# Side-chain replacements in a minibinder against RirA

RirA is an iron-responsive repressor from bacteria of the order Hyphomicrobiales. The site considered here is largely helical and combines the N-terminal region with helices and loops from the C-terminal part of the sequence.

Target sequence: MRLTKQTGYALRILIHCGQAQGKLVKVPEIARAYQITEHNLFKIIPLLVQRGVLETVRGRGGGIRLARPAKDIRLGEVVKATEETRIEADCLGGDIGACPIRPIAPINRILDEAISAFIDVLEQYTLEDLVTARPKPRAEAIAALSGKAPTIQ

The binder has 68 residues and three helices.

Starting binder: GPYRMTREEREELYDKAEEAFKGNPAAQALAAVFRAFLQEAFEDDDEVRDALFDIFLEALARIREQNQ

A model of the two together, with the target as the first chain:
């Protein structure tokens, strides 16, 4: 199992709980909705509980829910909870062969800056940004990245 | 229904982002980190991937505007 898969699973858990608007959600329901094994969910849920992102309620009628409002959950803290600085360890000082971006990034300094910037970007966004449809960053972002007027045919 | 980019449309936008940051190795590396993370963390047909793609695209656009 890849560690980046854990982050993807974590985000799906949190989005589902955010859409439930504070209602308790059952683990089998999430497993079915996102095609994630309960085994994987039970690995990830404790990481999110430890960080104060999820809470669990035991017993019949129990389940999981967000521990804080979705607007107060930064995407960067979710990535930190599930990755445990693995990208930093593998890419910057550890097993460079395990680095997911090694073939496409220059050595050390630029990679360190890119990983830091990646985390900093995720700190600027919240789980609410994923739960609710946001009108329109895509068209404006596409235009800004293209940098030129459309060619008329 | 939510609109969805094809795989080819997504790759084209990443290529444009890398071109837009020509001469800025740090920003090119950031775009590559976004691309690699999405490829490693998600399957091709995933709504969460699409939402994160939109966030990363917005972030890259802001970085370009700040550097002009």
């Amino acid at each position: 199992m890849r560690l980046t898969k854990q982050t993807g699973y974590a985000l799906r858990i949190l989005i589902h709980c955010g859409q439930a608007q504070g209602k308790l959600v059952k683990v089998p329901e999430i497993a079915r909705a996102y095609q994630i094994t309960e085994h994987n969910l039970f690995k990830i849920i404790p990481l999110l509980v430890q960080r104060g992102v999820l809470e669990t309620v035991r017993g019949r009628g129990g389940g999981i829910r967000l521990a804080r409002p979705a607007k107060d959950i930064r995407l960067g803290e979710v990535v930190k909870a599930t990755e445990e600085t693995r990208i930093e360890a593998d890419c910057l000082g550890g097993d460079i062969g395990a680095c997911p971006i090694r073939p496409i990034a220059p050595i050390n300094r630029i990679l360190d800056e890119a990983i830091s910037a990646f985390i900093d970007v995720l700190e600027q966004y919240t789980l609410e940004d994923l739960v609710t449809a946001r009108p329109k960053p895509r068209a404006e972002a596409i235009a800004a990245l293209s940098g030129k007027a459309p060619t008329i045919q | 229904g939510p609109y969805r980019m094809t795989r080819e449309e997504r790759e084209e936008l990443y290529d444009k982002a890398e071109e837009a940051f020509k001469g800025n190795p740090a920003a090119q590396a950031l775009a590559a980190v976004f691309r690699a993370f999405l490829q490693e963390a998600f399957e091709d047909d995933d709504e969460v991937r699409d939402a994160l793609f939109d966030i990363f695209l917005e972030a890259l656009a802001r970085i370009r505007e700040q550097n002009q």

Every structure and every verdict on binding below comes from computation, not from experiment. Each mutant is compared with the parent, the best design up to that point. Residues belong to the binder unless assigned to RirA, the target.

## F34H/A36L/A61K

F34H/A36L/A61K gives a large predicted loss. In the parent, F34 on helix 2 rests against target F118 and V121, A36 grazes target I101 and I104, and A61 on helix 3 meets target A141. The mutant cannot be placed reliably, so its contacts are unknown. Polar histidine may be a poor match for the nonpolar surface under F34.

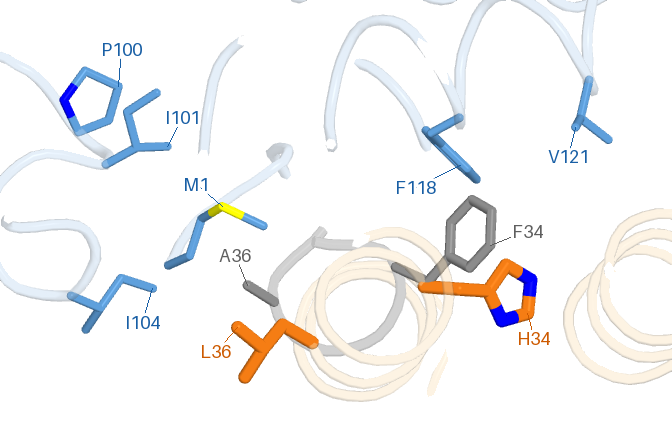
F34H and A36L near target I101, I104, F118 and V121, with old side chains gray, new ones orange and target residues blue. The close-ups each come from a single predicted structure, whose polar contacts are dashed; the text follows the consensus of the predictions, so the two can differ.

## F21L/R64E

This pair is predicted to destabilize the complex severely. F21 on helix 1 and R64 on helix 3 both lean on target L145, and R64 hydrogen-bonds to the backbone of target A144. No trustworthy pose emerges, but glutamate cannot donate that bond as arginine does.

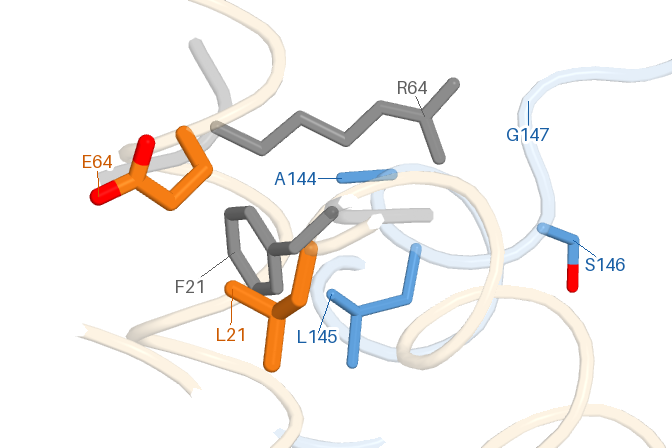
R64E and F21L, laid onto the parent's pose, beside target A144, L145 and S146.

## F37W/E40A/E58V

F37W/E40A/E58V is predicted to bind far more weakly. The parent's F37 lies against target T7 and F118, E40 forms a salt bridge with target R2, and E58 hydrogen-bonds to target Y125. The replacements remove both carboxylates and enlarge the ring. With the mutant's position uncertain, their effects cannot be separated.

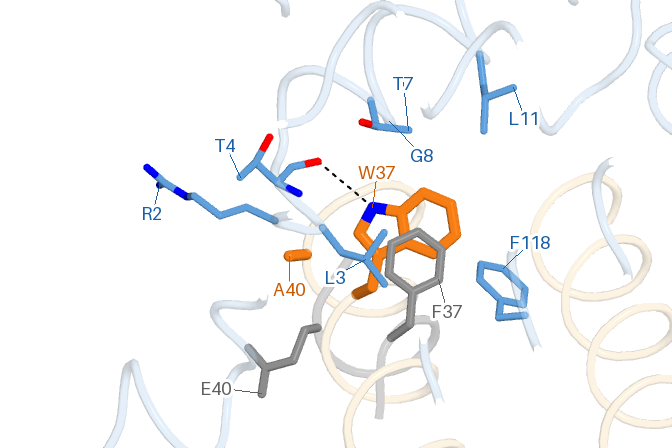
F37W and E40A near target R2, T4, T7 and F118.

## L30F/R64L

A large predicted loss follows L30F/R64L, again without a dependable pose. L30 on helix 2 fits against target A117 and F118, where a rigid ring may be harder to accommodate. Leucine at 64 also has no side-chain donor for the backbone of target A144.

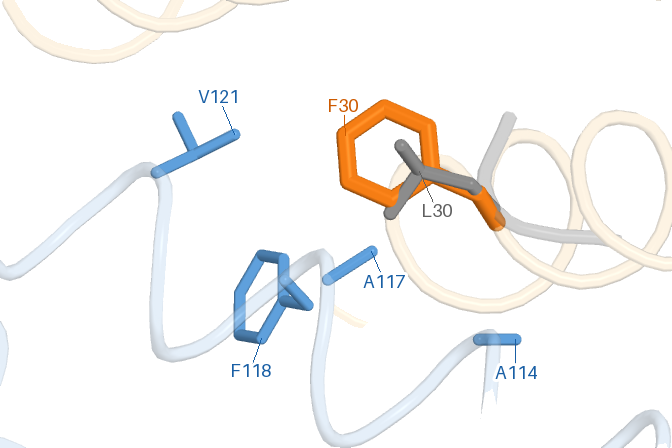
L30F beside target A114, A117, F118 and V121.

## A26V/V33I/L57A

These replacements are predicted to stabilize the complex. On helix 2, A26 only brushes target I110 and E113, whereas valine settles against both and target A114. V33 contacts target I101 and F118; isoleucine keeps the latter and reaches target M1, A114 and I115. On helix 3, L57A gives up most of its contact with target A141 and L145.

Slightly larger nonpolar side chains plausibly fill spare room along helix 2, though no replacement is tested alone. All three carry forward into the new parent.

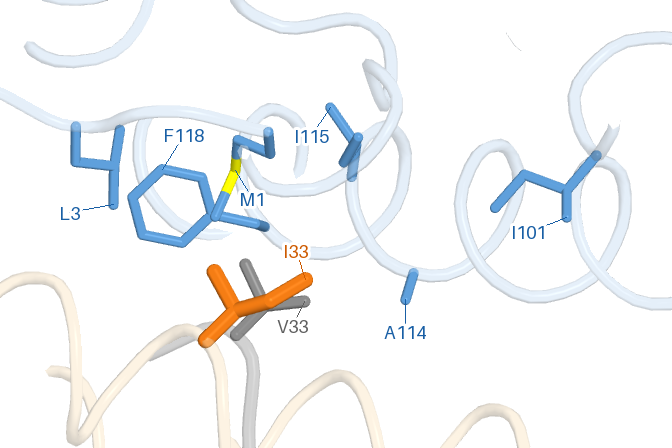
V33I among target M1, I101, A114, I115 and F118.

## F21Y/L30F

The mutant is predicted to bind much more weakly. F21 has no persistent target contact in this parent, and tyrosine only skims target A144 and L145. F30 adds target V121 to leucine's partners, but V26 loses target A114 and F56 loses target F118. The ring may disturb neighboring packing, which would fit both mutants containing L30F.

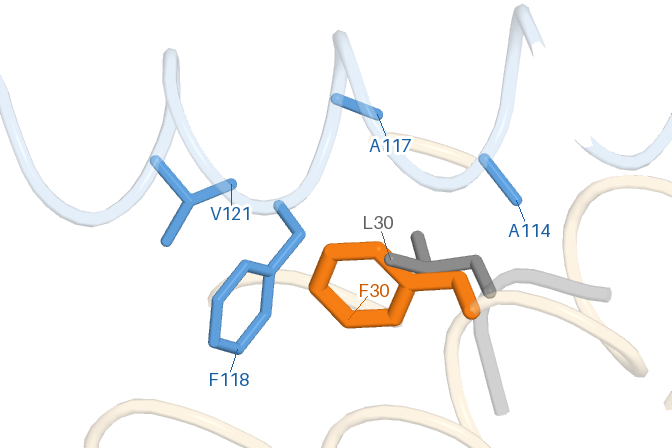
L30F with target A114, A117, F118 and V121.

## A41H/E58W

A41H/E58W brings a large predicted loss. A41 on helix 2 sits close to target T4, K5 and G8, perhaps with too little space for histidine. E58W removes the carboxylate that bonds to target Y125. Both explanations are tentative because the modelled complex is unreliable.

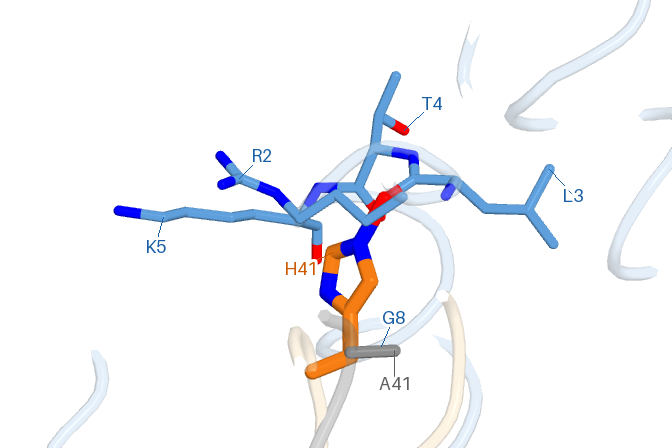
A41H near target T4, K5 and G8.

## F34S/D54R

This pair is predicted to weaken binding. Serine at 34 retains only a glancing contact with target F118, and none with target V121. On helix 3, D54 grazes target P135, while arginine lies against target P137. The bond from E58 to target Y125 also disappears. The new loop contact probably cannot repay the lost aromatic packing.

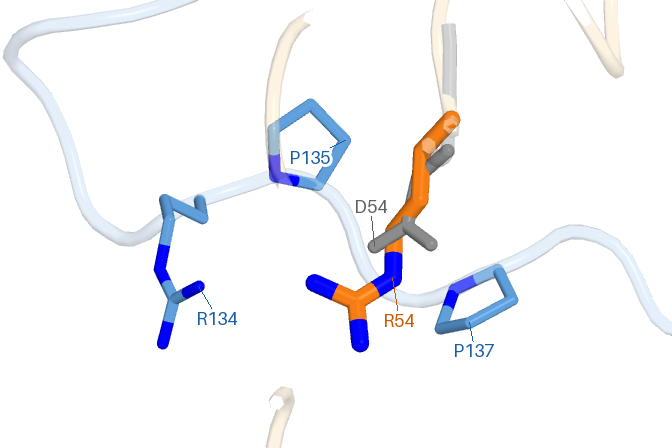
D54R beside target R134, P135 and P137.

## V48L/L52F

V48L/L52F gives a predicted gain. Both positions are on helix 3. Leucine at 48 keeps valine's contact with target I15. L52 only just reaches target L11, L75 and L122, but phenylalanine presses against all of them and target L130. Elsewhere, F37 gains target V79, and D45 takes over from D46 in a salt bridge with target R12.

A larger ring filling a leucine-lined pocket is the likeliest explanation, although V48L may contribute. Both replacements join the parent.

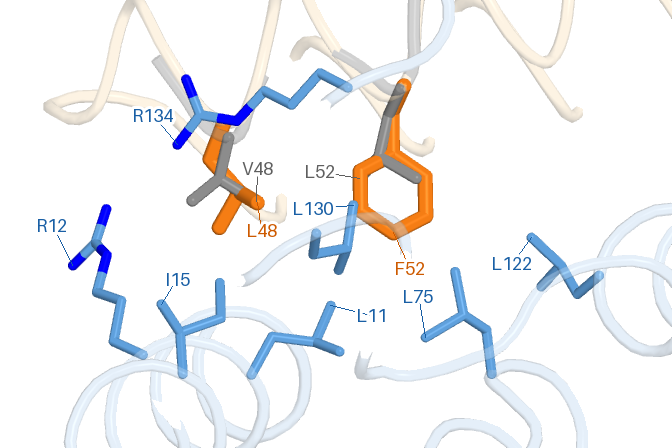
L52F and V48L among target L11, I15, L75, L122 and L130.

## D45L/L48Y

These replacements are predicted to destabilize the complex greatly. In the loop before helix 3, D45L trades the salt bridge with target R12 for packing against target R12 and Y34. Tyrosine at 48 keeps target I15, adds target L130 and hydrogen-bonds to target Q19. However, the binder shifts, pulling F34 from target V121 and F52 from target L122. The local additions seem to cost the broader fit.

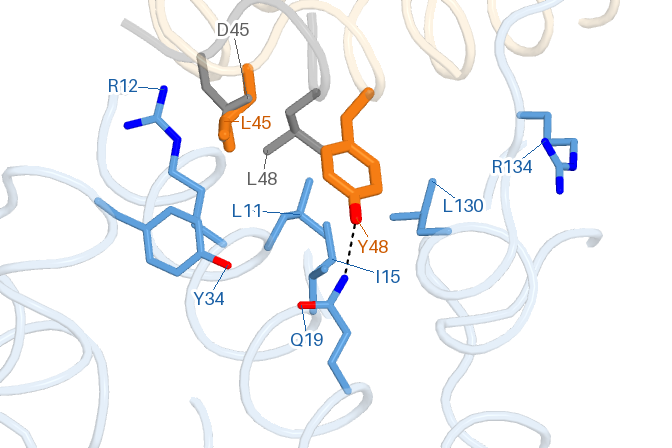
L48Y and D45L near target R12, I15, Q19, Y34 and L130.

## F34K/D45N

F34K/D45N is predicted to bind more weakly. Lysine at 34 makes no lasting contact where phenylalanine covers target F118 and V121. Neutral asparagine at 45 stays near target R12 but cannot form the salt bridge. Histidine, serine and lysine at 34 all accompany predicted losses, suggesting a preference for a nonpolar side chain.

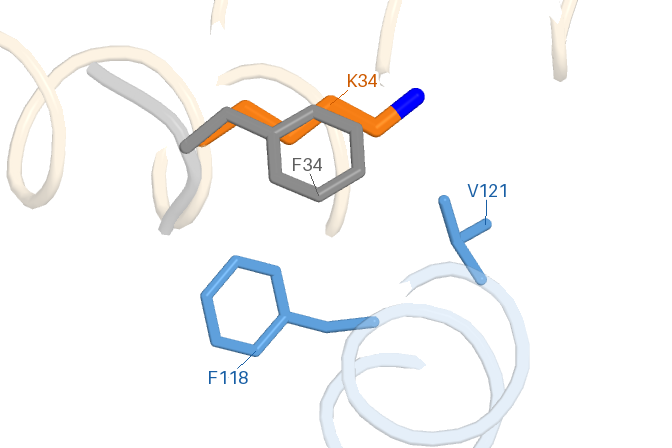
F34K beside target F118 and V121.

## K16I/L30K/D44L

The result is a large predicted loss. On helix 1, K16I keeps target S146 and adds target L145. In the loop, D44L loses a faint contact with target R12. Lysine at 30 moves off target F118 toward target A114, and F34 loses target V121. Placing a charge on this hydrophobic face is a likely cost.

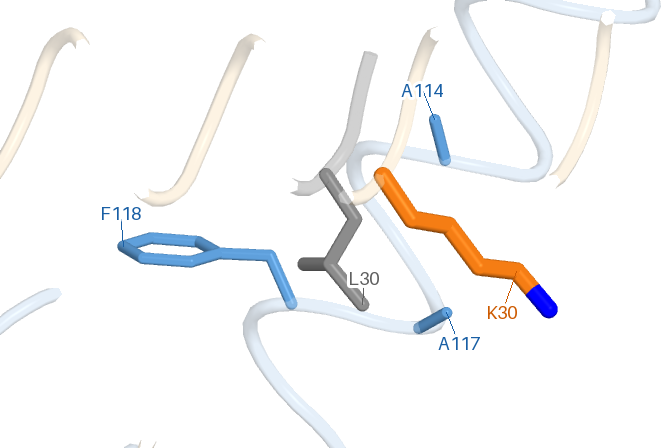
L30K near target A114, A117 and F118.

## E40V/F52S/I55L

Predicted binding falls sharply with E40V/F52S/I55L, and the mutant finds no convincing placement. E40V removes the charge paired with target R2, while I55L reshapes the side chain against target Y125. F52S is the most drastic change, since a small polar serine would leave the leucine-lined pocket largely empty.

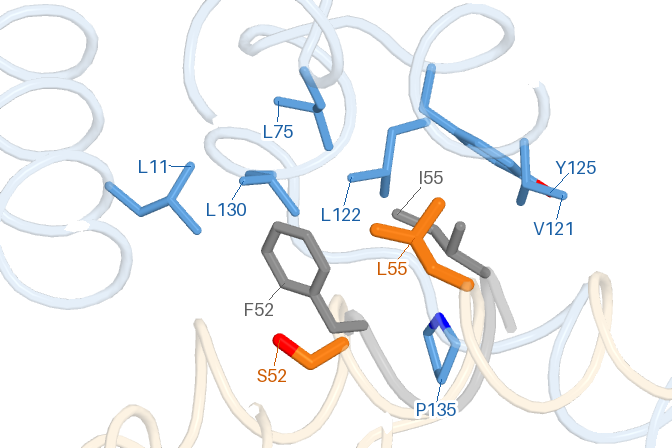
I55L and F52S near target L11, L75, L122, Y125 and L130.

## I33K/R64E

This mutant is predicted to bind far more weakly, and its pose is unresolved. I33 nestles among target M1, A114, I115 and F118, where burying lysine's charge would probably be costly. R64E again removes the donor to the backbone of target A144.

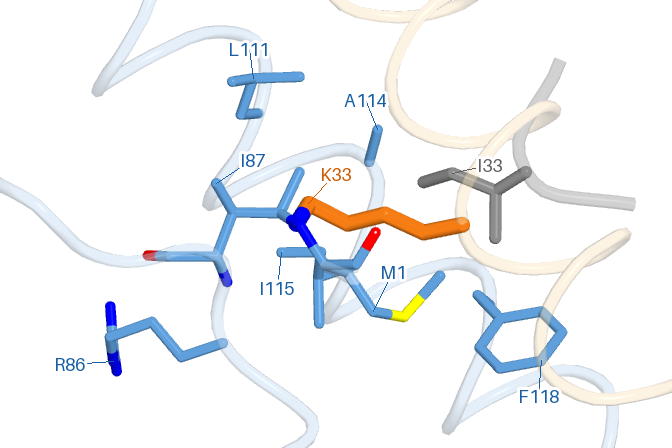
I33K, laid onto the parent's pose, among target M1, A114, I115 and F118.

## K16L/V26Q/L48I

Together these cause a large predicted loss. Leucine at 16 loosens the contact with target S146, and isoleucine at 48 still meets target I15. Glutamine at 26 loses target A114 and only grazes target I110 and E113. A flexible polar side chain may fit less well than valine, though these modest changes do not fully explain the size of the loss.

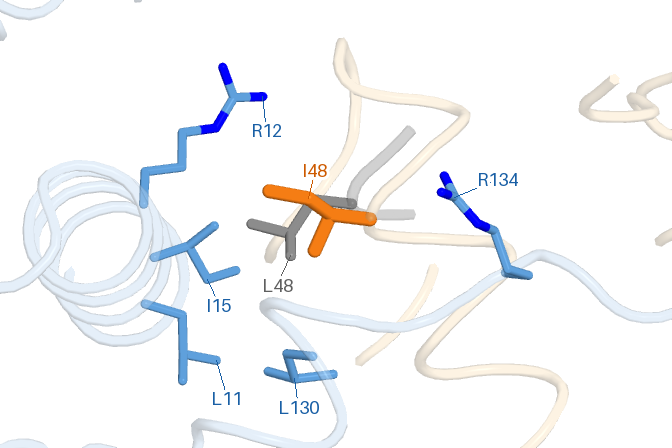
L48I near target L11, R12, I15 and L130.

## E40K/A51L

E40K/A51L gives a large predicted gain. On helix 3, A51 makes only light contact with target L130 and R134, whereas leucine lies along target A133, R134 and P135. On helix 2, E40K exchanges the salt bridge with target R2 for packing on target L3. Near the binder's N terminus, R4 gains hydrogen bonds to target R138 and the backbone of target K136.

Leucine plausibly supplies nonpolar surface that the target loop can rest on, but the credit cannot be divided. The salt bridge at 40 appears dispensable, so its removal need not explain the earlier mutants containing E40A or E40V. Both replacements carry forward.

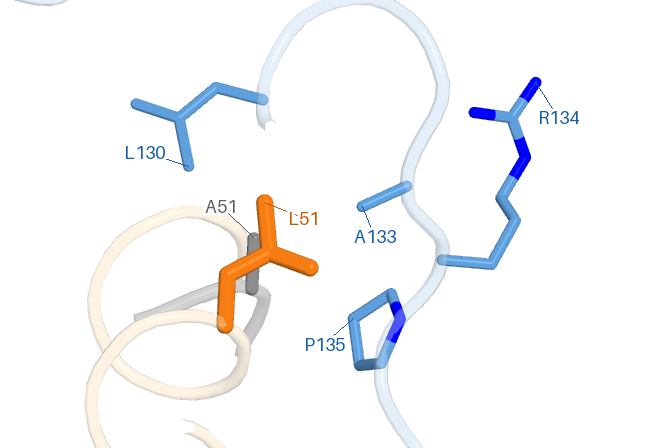
A51L beside target L130, A133, R134 and P135.

## P25E/I33M

P25E/I33M is predicted to destabilize the complex substantially. Glutamate at 25 on helix 2 still meets target I110, and methionine keeps all of isoleucine's partners except target M1. Farther away, R4 loses its hold on target K136 and R138. The contacts at the replaced positions offer little explanation.

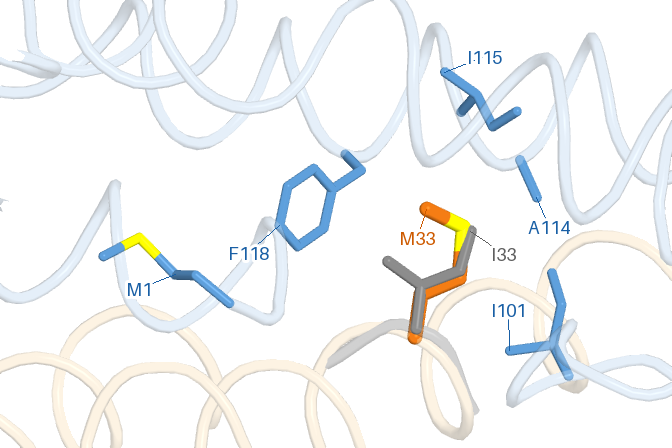
I33M among target M1, I101, A114, I115 and F118.

## A17Y/F42Y

This pair produces a large predicted loss and no credible pose. A17 on helix 1 sits against target L145, where tyrosine may be too bulky. F42 on helix 2 lies on target G8 and L11, whose surface offers an added hydroxyl no side-chain bonding partner.

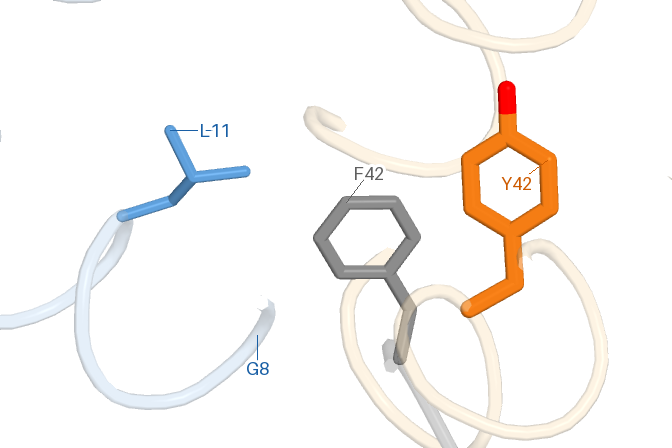
F42Y beside target G8 and L11.

## R4L/L13K/I55M

R4L/L13K/I55M is predicted to bind much more weakly. Leucine at 4 loses the bonds to target K136 and R138, and lysine at 13 on helix 1 leaves target I142 and L145. Methionine at 55 still contacts target Y125. The binder shifts, and E9 loses its salt bridge with target R138, suggesting a weakened grip on the target's C-terminal region.

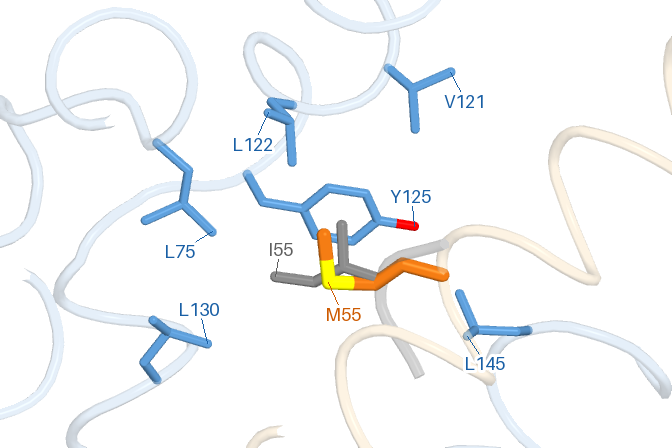
I55M near target V121, L122, Y125 and L130.

## The resulting design

The best design overall is A26V/V33I/E40K/V48L/A51L/L52F/L57A. It has a confidently modelled interface and is predicted to bind far more tightly than the starting binder.

Final binder: GPYRMTREEREELYDKAEEAFKGNPVAQALAAIFRAFLQKAFEDDDELRDLFFDIFAEALARIREQNQ

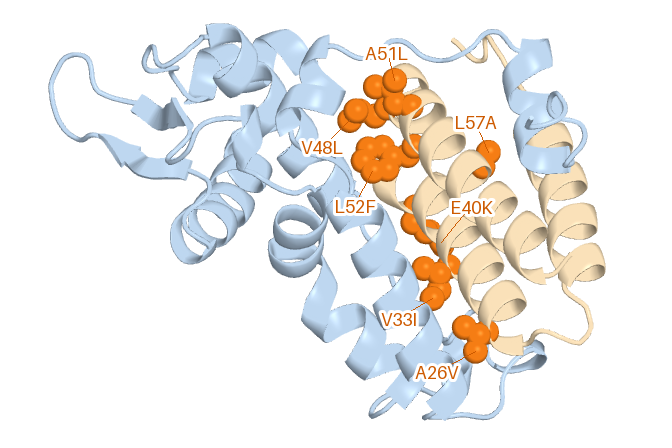
The final complex, with the target pale blue, the binder pale orange and side chains that differ from the start as orange spheres.

## What RirA wants from a binder

The predictions favor a closely fitted hydrophobic face, though each preference is inferred from combined replacements. On helix 2, that means compact, branched V26 and I33 against the target helix spanning I110 to F118, with L30, F34 and F37 around target F118, and F42 on target G8 and L11. On helix 3, they favor leucine at 48, an aromatic ring at 52 among target L11, L75, L122 and L130, and leucine at 51 along the target loop from A133 to P135. L13 and a small A17 cover target L145.

At the edges, the favored design pairs D45 with target R12 and E9 with target R138, while R4 and R64 bond to the backbone of target K136 and A144, respectively. Position 40 does not need an acid.

The predictions disfavor polar or charged side chains at 13, 26, 30, 33, 34 and 52, and removal of the arginines at 4 and 64. Extra bulk accompanies predicted gains where the parent's contact is loose, as at 26, 51 and 52. Larger rings at positions that already fit, such as 17, 30, 37 and 48, accompany predicted losses.